The target is a CBM-cenC domain-containing protein from Enterobacteriaceae, possibly represented here by just one domain. Its site combines several strands, rich in nonpolar side chains, with loops carrying many polar and charged ones.

Target sequence: MSENLISNGEFDNGNSQWGFTSNGSGVATENETVTVINNYCRITSTEAIYQQINLEPGKKYLIKIYSRSPFLTGTLSVMTENTNDVWGVPVIINKNRSNTWHEEQFIVEAQASWVSPLMIHIRAEQNPEPSFYLDVDKIDLTETI

Starting minibinder, 75 residues: MTLKELLDYIEEVLKSFGFTQEEIKNQQESVEELAPEVGVDRLYEAFEAFKKSYEALVELYKKNPDAPMFKRILN

Computed backbone of the complex, before any changes:
């Protein structure tokens, strides 16, 4: 049985364990770009949340994420601490801009070429409207076969 | 631009991206629900930004078919 490698993925402890960007790059501040409301996280347009993870090269991991937004899609990726570098091609989440909470699942195989520290990175779509957002919740990352 | 014009445009663009009829209908329903509160022009701007981002992502997929990435699981 694999443990969830994400801490506070249900946002039951506020934004504990999560980093936030302030302008879609660089180090986030807690109070300007991301809010936690009713045990979920609201990510403002263009901004991201991230958390350090430790993946073993060659192993496969299952990530589950709930999302909703009538405004924005999002992207999911594994990145370095520097948000300008994205490992591989990000995958789109909330592709249909559904405002109904729904779960999406993805598998990723950790690559030996990925340089630690690694971050799981969830970004709200880059969009000129600053009032738009992407909500996320129940983020789960487990080793799988 | 009218709401109907926006909904027709959304359908045209999403069909060209290969979205299913169900996916298109869901996006159109969300836009209809939000238009009174957000405004058609703002929803159009948001859709145009999405369109540009999605086109860029599709090009990345085409250029990097073997790149490591999260692979979606379909139920």
């Amino acid at each position: 049985m694999s443990e969830n490698l994400i801490s506070n993925g249900e946002f039951d402890n506020g934004n504990s364990q999560w980093g936030f960007t302030s302008n879609g790059s660089g180090v986030a501040t807690e109070n300007e770009t991301v809010t936690v409301i009713n045990n979920y996280c609201r990510i403002t347009s263009t901004e991201a949340i991230y958390q350090q993870i430790n993946l073993e090269p060659g192993k496969k991991y299952l990530i589950k994420i709930y999302s909703r937004s009538p405004f924005l899609t999002g992207t999911l990726s594994v990145m370095t601490e520097n948000t300008n570098d994205v490992w591989g091609v990000p995958v789109i989440i909330n592709k249909n801009r559904s405002n109904t909470w729904h779960e999406e699942q993805f598998i990723v195989e950790a690559q030996a070429s990925w340089v630690s520290p690694l971050m799981i990175h969830i970004r709200a779509e880059q969009n000129p409207e600053p009032s738009f957002y992407l909500d996320v919740d129940k983020i789960d990352l487990t080793e799988t076969i | 631009m009218t709401l109907k014009e926006l909904l027709d445009y959304i359908e045209e663009v999403l069909k060209s991206f290969g979205f299913t009829q169900e996916e298109i209908k869901n996006q159109q329903e969300s836009v209809e629900e939000l238009a009174p509160e957000v405004g058609v022009d703002r929803l159009y701007e948001a859709f145009e930004a999405f369109k540009k981002s999605y086109e860029a992502l599709v090009e990345l997929y085409k250029k990097n078919p073997d790149a490591p990435m999260f692979k979606r699981i379909l139920n």

Nothing here has been tested at the bench: all structures and effects on binding are computed predictions. Each design mutates the best binder so far, called the reference, and is compared with it.

## Design 1

Q: What does p.Phe19Asp do in a binder loop?

A: It is expected to hurt badly. Phe19 rests against target Lys95, and although aspartate could pair with lysine, no reliable complex emerges. The ring's nonpolar bulk may matter more than charge. The starting binder remains the reference.

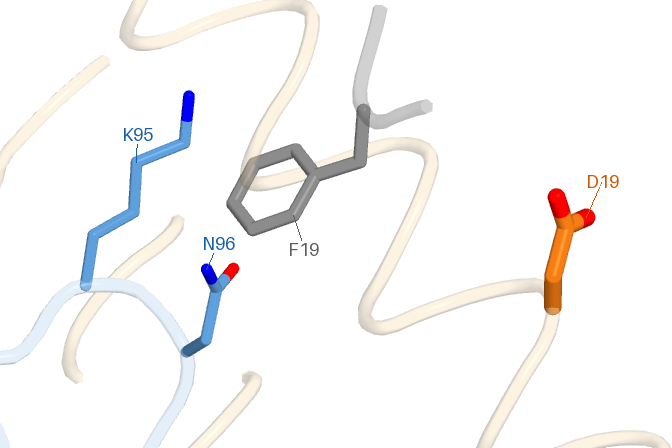
Close-up of p.Phe19Asp on the earlier pose, with the old side chain gray, the new one orange, and target Lys95 and Asn96 blue. In every panel, a dashed line is a polar contact in that particular model; only those that persist from model to model count as bonds in the text.

## Design 2

Q: How does p.Phe70Lys, near the binder's C-terminus, fare?

A: It is expected to hurt greatly and is dropped. Phe70 nestles among target Ile63, Leu76, Ser77, Val78, Val91, Phe106 and Val108. Burying a charge in this largely hydrophobic pocket is probably costly, and the variant's placement becomes uncertain.

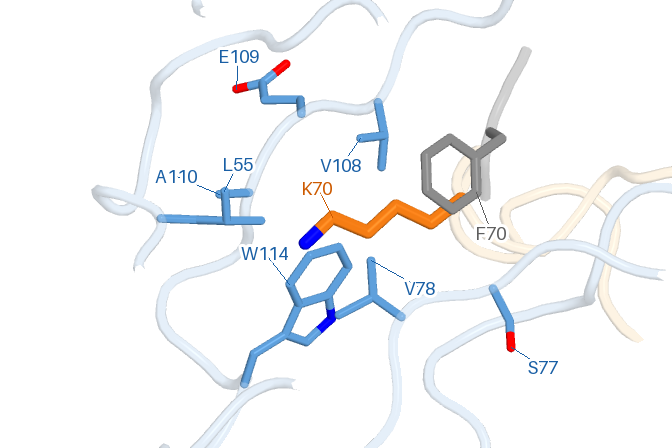
p.Phe70Lys on the earlier pose, near target Ser77, Val78 and Val108.

## Design 3

Q: What comes of p.Phe50Tyr/p.Phe70Ala?

A: The pair is expected to hurt severely and is discarded, with no dependable pose. Phe50, in helix 3, lies against target Thr73, Ile92 and Arg97 and makes a backbone hydrogen bond with Glu125. Tyrosine adds a hydroxyl there, while alanine would leave Phe70's pocket mostly empty. Either could be responsible.

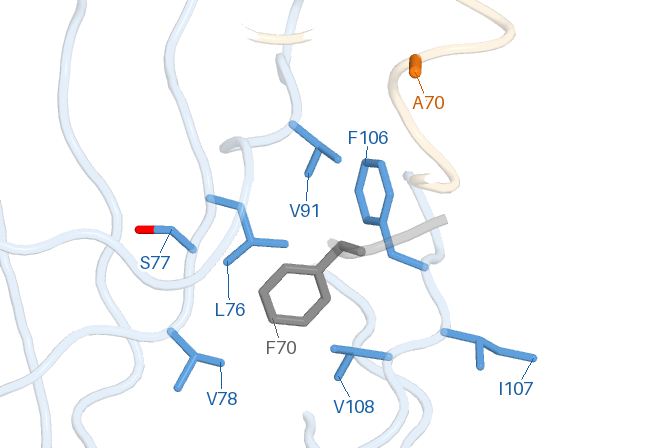
p.Phe70Ala on the earlier pose, amid target Leu76, Val91, Phe106 and Val108.

## Design 4

Q: What about two tyrosines, p.Leu60Tyr/p.Arg72Tyr?

A: They are expected to hurt, so the reference stands. Leu60, in helix 3, contacts target Val89. Arg72, in the terminal loop, forms a salt bridge with target Glu104, hydrogen-bonds to Ile92's backbone and leans on Phe106. Tyrosine cannot supply that salt bridge, but with two changes and an uncertain pose, the cause stays open.

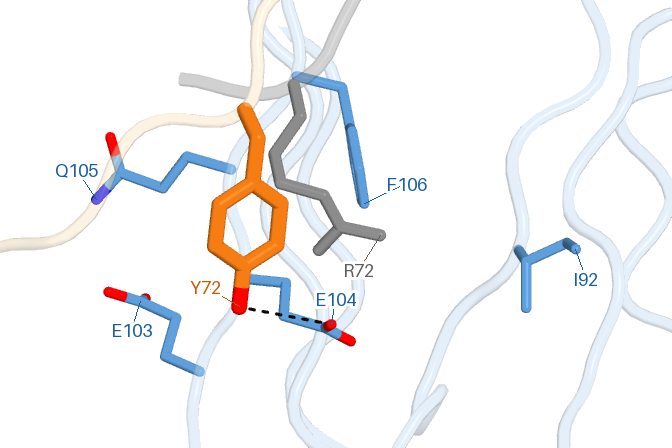
p.Arg72Tyr beside target Ile92, Glu104 and Phe106.

## Design 5

Q: What follows from p.Phe47Leu in helix 3?

A: This mutation is expected to hurt substantially and is left behind. Phe47 only grazes target Arg97, so its contacts do not explain why the complex becomes unreliable. Perhaps the ring supports the binder's own fold.

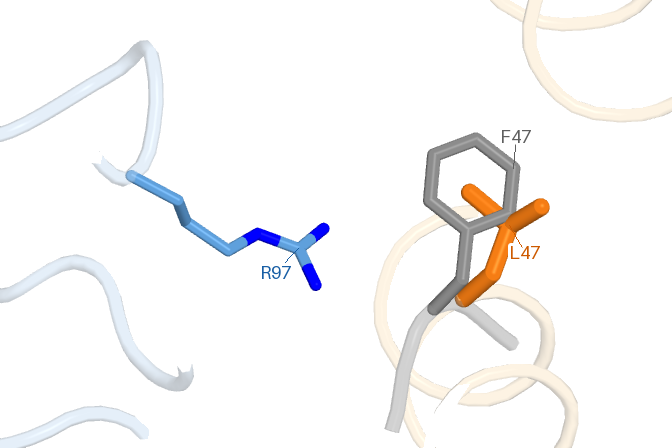
p.Phe47Leu on the earlier pose, near target Arg97.

## Design 6

Q: How does helix 3 respond to p.Tyr54Ile/p.Leu60Ile?

A: The combination is expected to hurt badly and is not kept. Tyr54 covers target Ile92, and Leu60 meets Val89. Isoleucine is hydrophobic too, but it branches near the backbone and suits helices less well than leucine, which may contribute to the unresolved pose.

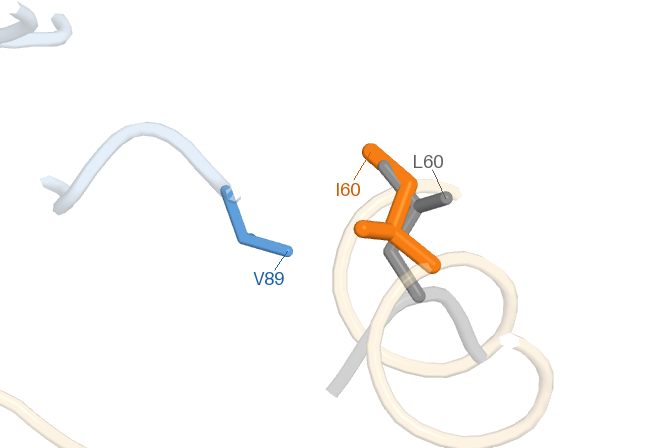
p.Leu60Ile on the earlier pose, next to target Val89.

## Design 7

Q: Where does p.Phe19Leu/p.Arg42Gln lead?

A: It leads to a design expected to hurt binding greatly, leaving the reference unchanged. Leucine offers target Lys95 less surface than Phe19, and neutral glutamine cannot reproduce the salt bridge from Arg42, in helix 3, to target Glu129. No trustworthy pose distinguishes these explanations.

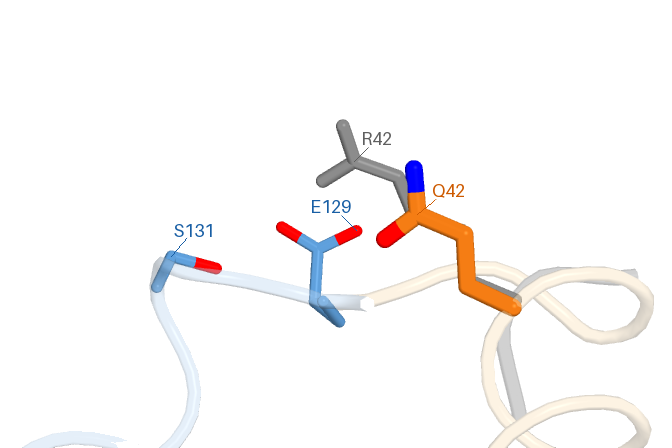
p.Arg42Gln on the earlier pose, near target Glu129 and Ser131.

## Design 8

Q: What is the effect of p.Ala67Gly in the terminal loop?

A: It is expected to help, and this design becomes the reference. Ala67 brushes target Gly88 and Val89, while glycine brushes only Val89. The gains lie elsewhere: binder Phe47 now packs against target Arg97, Asn64 against Val89, and Pro68 against Val91. Glycine's backbone freedom may let the loop settle more comfortably.

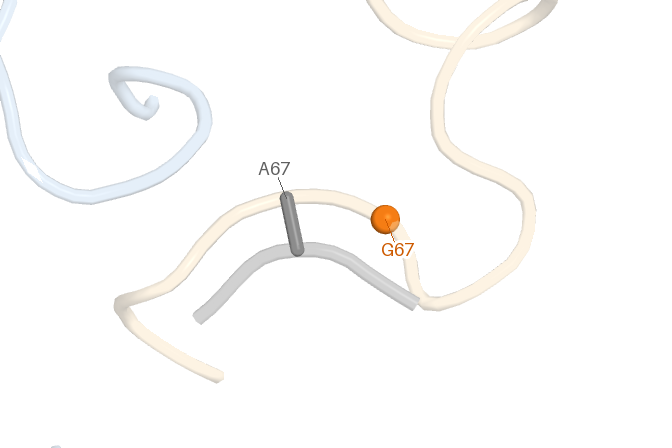
p.Ala67Gly, with the old binder laid onto the new pose and no target residue close enough to draw.

## Design 9

Q: How does p.Arg42Gln/p.Phe50Tyr compare?

A: It is expected to hurt severely and is set aside, lacking a credible pose. In the reference, Arg42 pairs with target Glu129 and hydrogen-bonds to Ser131, while Phe50 contacts Thr73, Arg97 and Glu125. Lost charge or an awkward hydroxyl could explain this, but neither mutation has been tried alone.

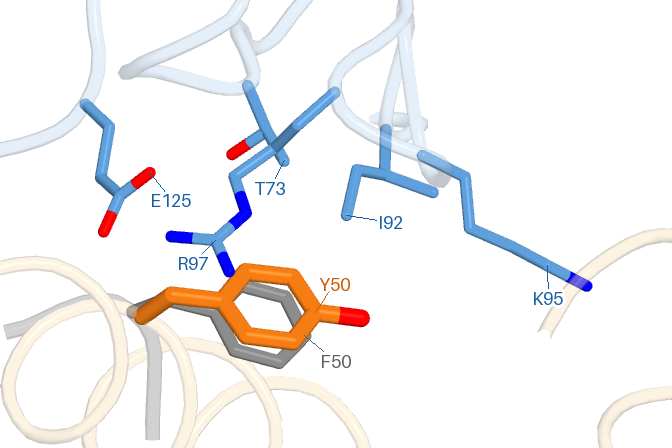
p.Phe50Tyr among target Thr73, Ile92, Arg97 and Glu125.

## Design 10

Q: What happens with p.Leu60Ile/p.Phe70Trp?

A: Both are discarded, since together they are expected to hurt greatly. Leu60 touches target Val89, and Phe70 fills its pocket, now reaching target Ile120 too. Tryptophan may be too large, though the altered branching at position 60 could also underlie the uncertain placement.

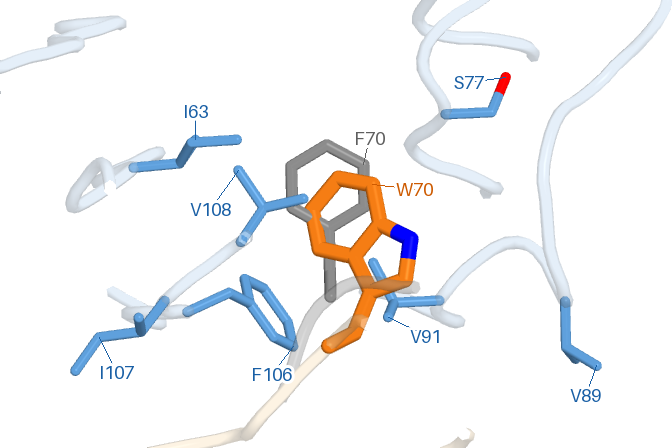
p.Phe70Trp among target Ile63, Val91, Phe106 and Val108.

## Design 11

Q: What does p.Arg42Asn/p.Ala46Trp bring to helix 3?

A: It is expected to hurt considerably and goes no further. Asparagine is short and uncharged, unlike the arginine that reaches target Glu129. Ala46 sits against target Phe132, where tryptophan may not fit. Without a reliable pose, both remain guesses.

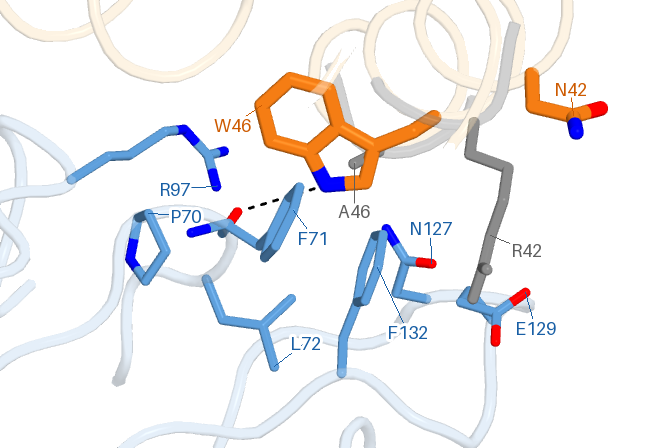
p.Arg42Asn/p.Ala46Trp near target Phe71, Asn127, Glu129 and Phe132.

## Design 12

Q: How does the terminal loop take p.Pro68Lys/p.Lys71Ile?

A: The pair is expected to hurt badly, and the reference stays. Pro68 rests on target Val91, and Lys71 shares a backbone hydrogen bond with target Ile107. Isoleucine could in principle keep that bond, whereas replacing proline relaxes the loop. The modelled complex is too uncertain to assign blame.

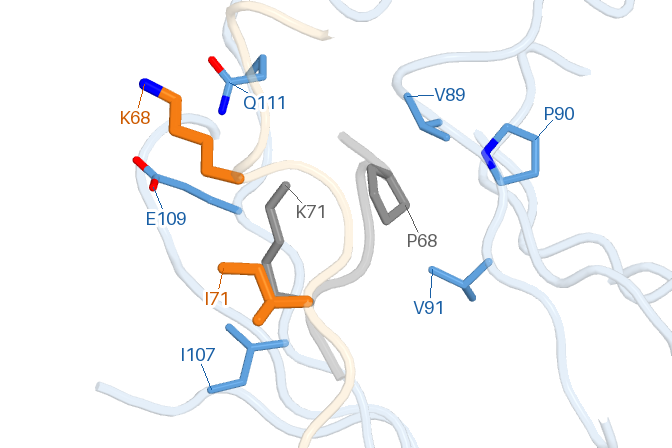
p.Pro68Lys/p.Lys71Ile near target Val91, Ile107 and Glu109.

## Design 13

Q: What results from p.Ala49Tyr/p.Ile73Val?

A: These mutations are expected to help, and both enter the reference. In helix 3, Ala49 touches target Asn127, and the larger tyrosine reaches Pro128 as well. Val73 keeps isoleucine's backbone hydrogen bond with target Gln105 and its packing along Gln105, Phe106 and Ile107.

Binder Leu34 and Leu43 gain contact with target Phe71 as Val38 loses it, and Arg42 gives up its bond to target Ser131. Broader loop coverage may be the benefit, though neither mutation is isolated.

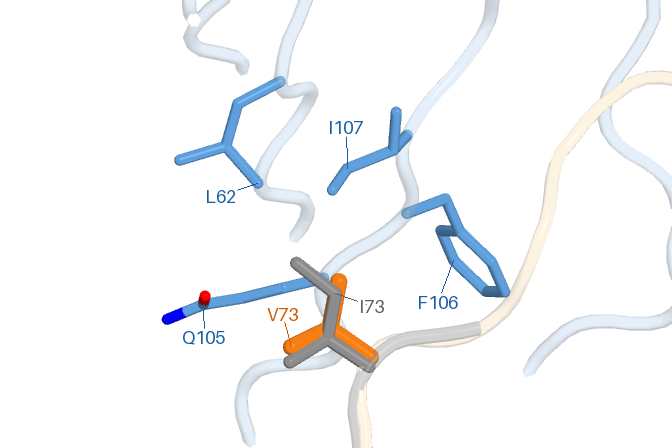
p.Ile73Val beside target Gln105, Phe106 and Ile107.

## Design 14

Q: What does the model make of p.Phe70Arg?

A: Arginine is expected to hurt greatly and is not retained. Phe70's pocket contacts disappear. Arg70 instead lies along target Ile107, bonding to its backbone, and forms a salt bridge with Glu109 while approaching the like charge of Lys60. Binder Leu43 and Ala46 also lose target Phe71. The new polar contacts apparently cannot repay the lost hydrophobic burial.

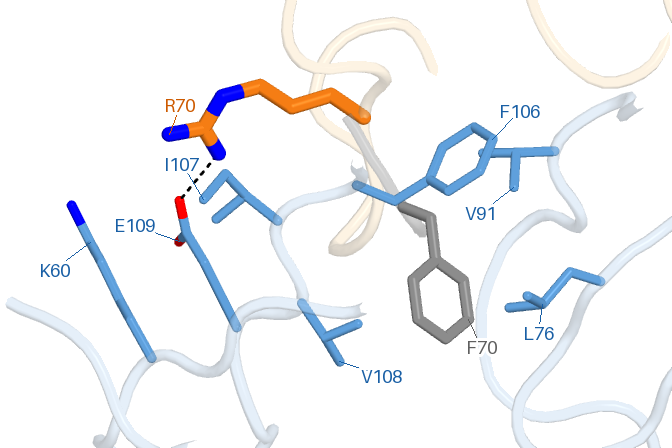
p.Phe70Arg with target Lys60, Ile107 and Glu109.

## Design 15

Q: How does p.Gln27Thr/p.Phe70Ile turn out?

A: The pair is expected to help and becomes the reference. Thr27, in helix 2, preserves glutamine's hydrogen bond and packing with target Arg97. Ile70 retains target Leu76, Ser77, Val91, Phe106 and Val108 but no longer reaches Ile63, Val78 or Ile120.

Binder Asn26 gains a hydrogen bond to target Asn96, Met69 shifts from target Ser77 and Val78 to Gln111, and Tyr49 loses target Asn127. The pocket seems to accept a smaller hydrophobic residue, but the credit cannot be divided.

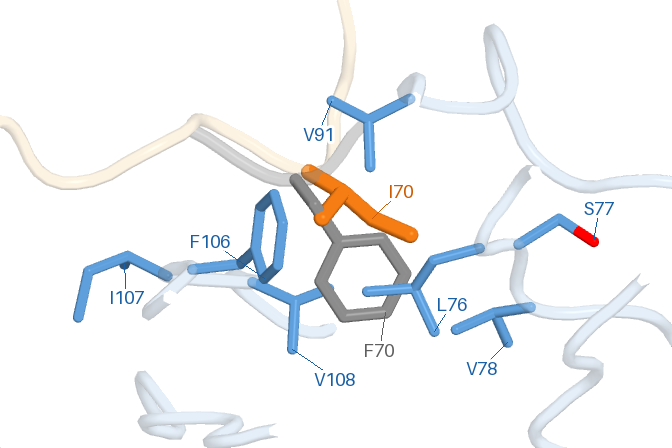
p.Phe70Ile among target Leu76, Val91, Phe106 and Val108.

## Design 16

Q: What is the outcome of p.Glu23Ile/p.Ala46Asn?

A: It is expected to hurt severely and is dropped, with no dependable pose. Glu23, in helix 2, contacts target Asn96 and forms a salt bridge with Lys95, which isoleucine cannot make. Ala46 touches target Phe71 and makes a backbone hydrogen bond with Asn127, where asparagine might crowd the fit. Either could contribute.

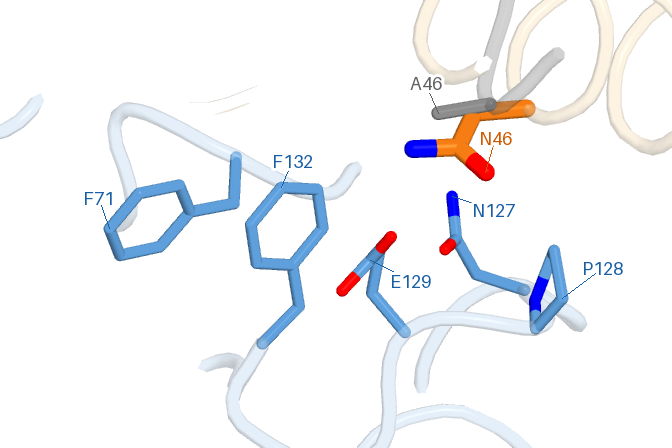
p.Ala46Asn near target Phe71, Asn127 and Phe132.

## The resulting binder

Design 15 is the best overall, carrying p.Gln27Thr/p.Ala49Tyr/p.Ala67Gly/p.Phe70Ile/p.Ile73Val. It is predicted to be far better than the starting binder, with a confidently modelled interface.

Final sequence: MTLKELLDYIEEVLKSFGFTQEEIKNTQESVEELAPEVGVDRLYEAFEYFKKSYEALVELYKKNPDGPMIKRVLN

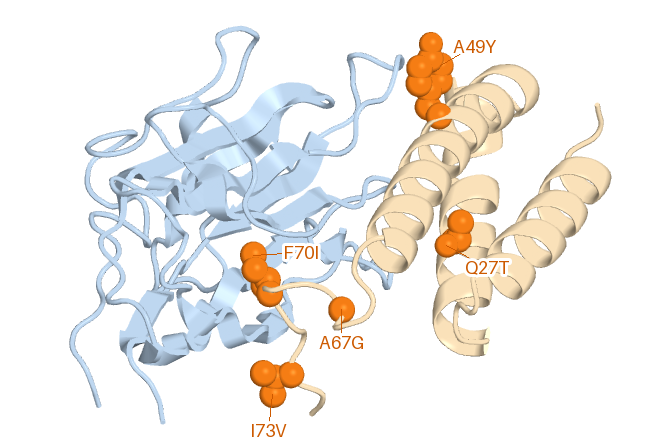
The final complex, with the target pale blue, the binder pale orange and side chains that differ from the start as orange spheres.

## What this target wants

The predictions favor a medium-sized hydrophobic side chain, isoleucine or phenylalanine, at binder position 70, in the pocket lined by target Leu76, Val91, Phe106 and Val108. They favor glycine at 67, and backbone pairing from binder positions 71 and 73 to target Ile107 and Gln105.

Around this anchor, the best design keeps three salt bridges: binder Glu23 to target Lys95, Arg42 to Glu129, and Arg72 to Glu104. Binder Asn26 and Thr27 hydrogen-bond to target Asn96 and Arg97. Aromatic residues at binder positions 19, 49, 50 and 54 cover target Lys95, Pro128, Arg97 and Ile92 respectively, while small Ala46 meets target Phe71 and Leu60 meets Val89.

The predictions most clearly disfavor positive charge at binder position 70, aspartate at 19 and leucine at 47. Removing the salt bridges, enlarging Ala46 or replacing Phe50, Tyr54, Leu60 or Pro68 also looks risky, though that evidence comes only from paired mutations.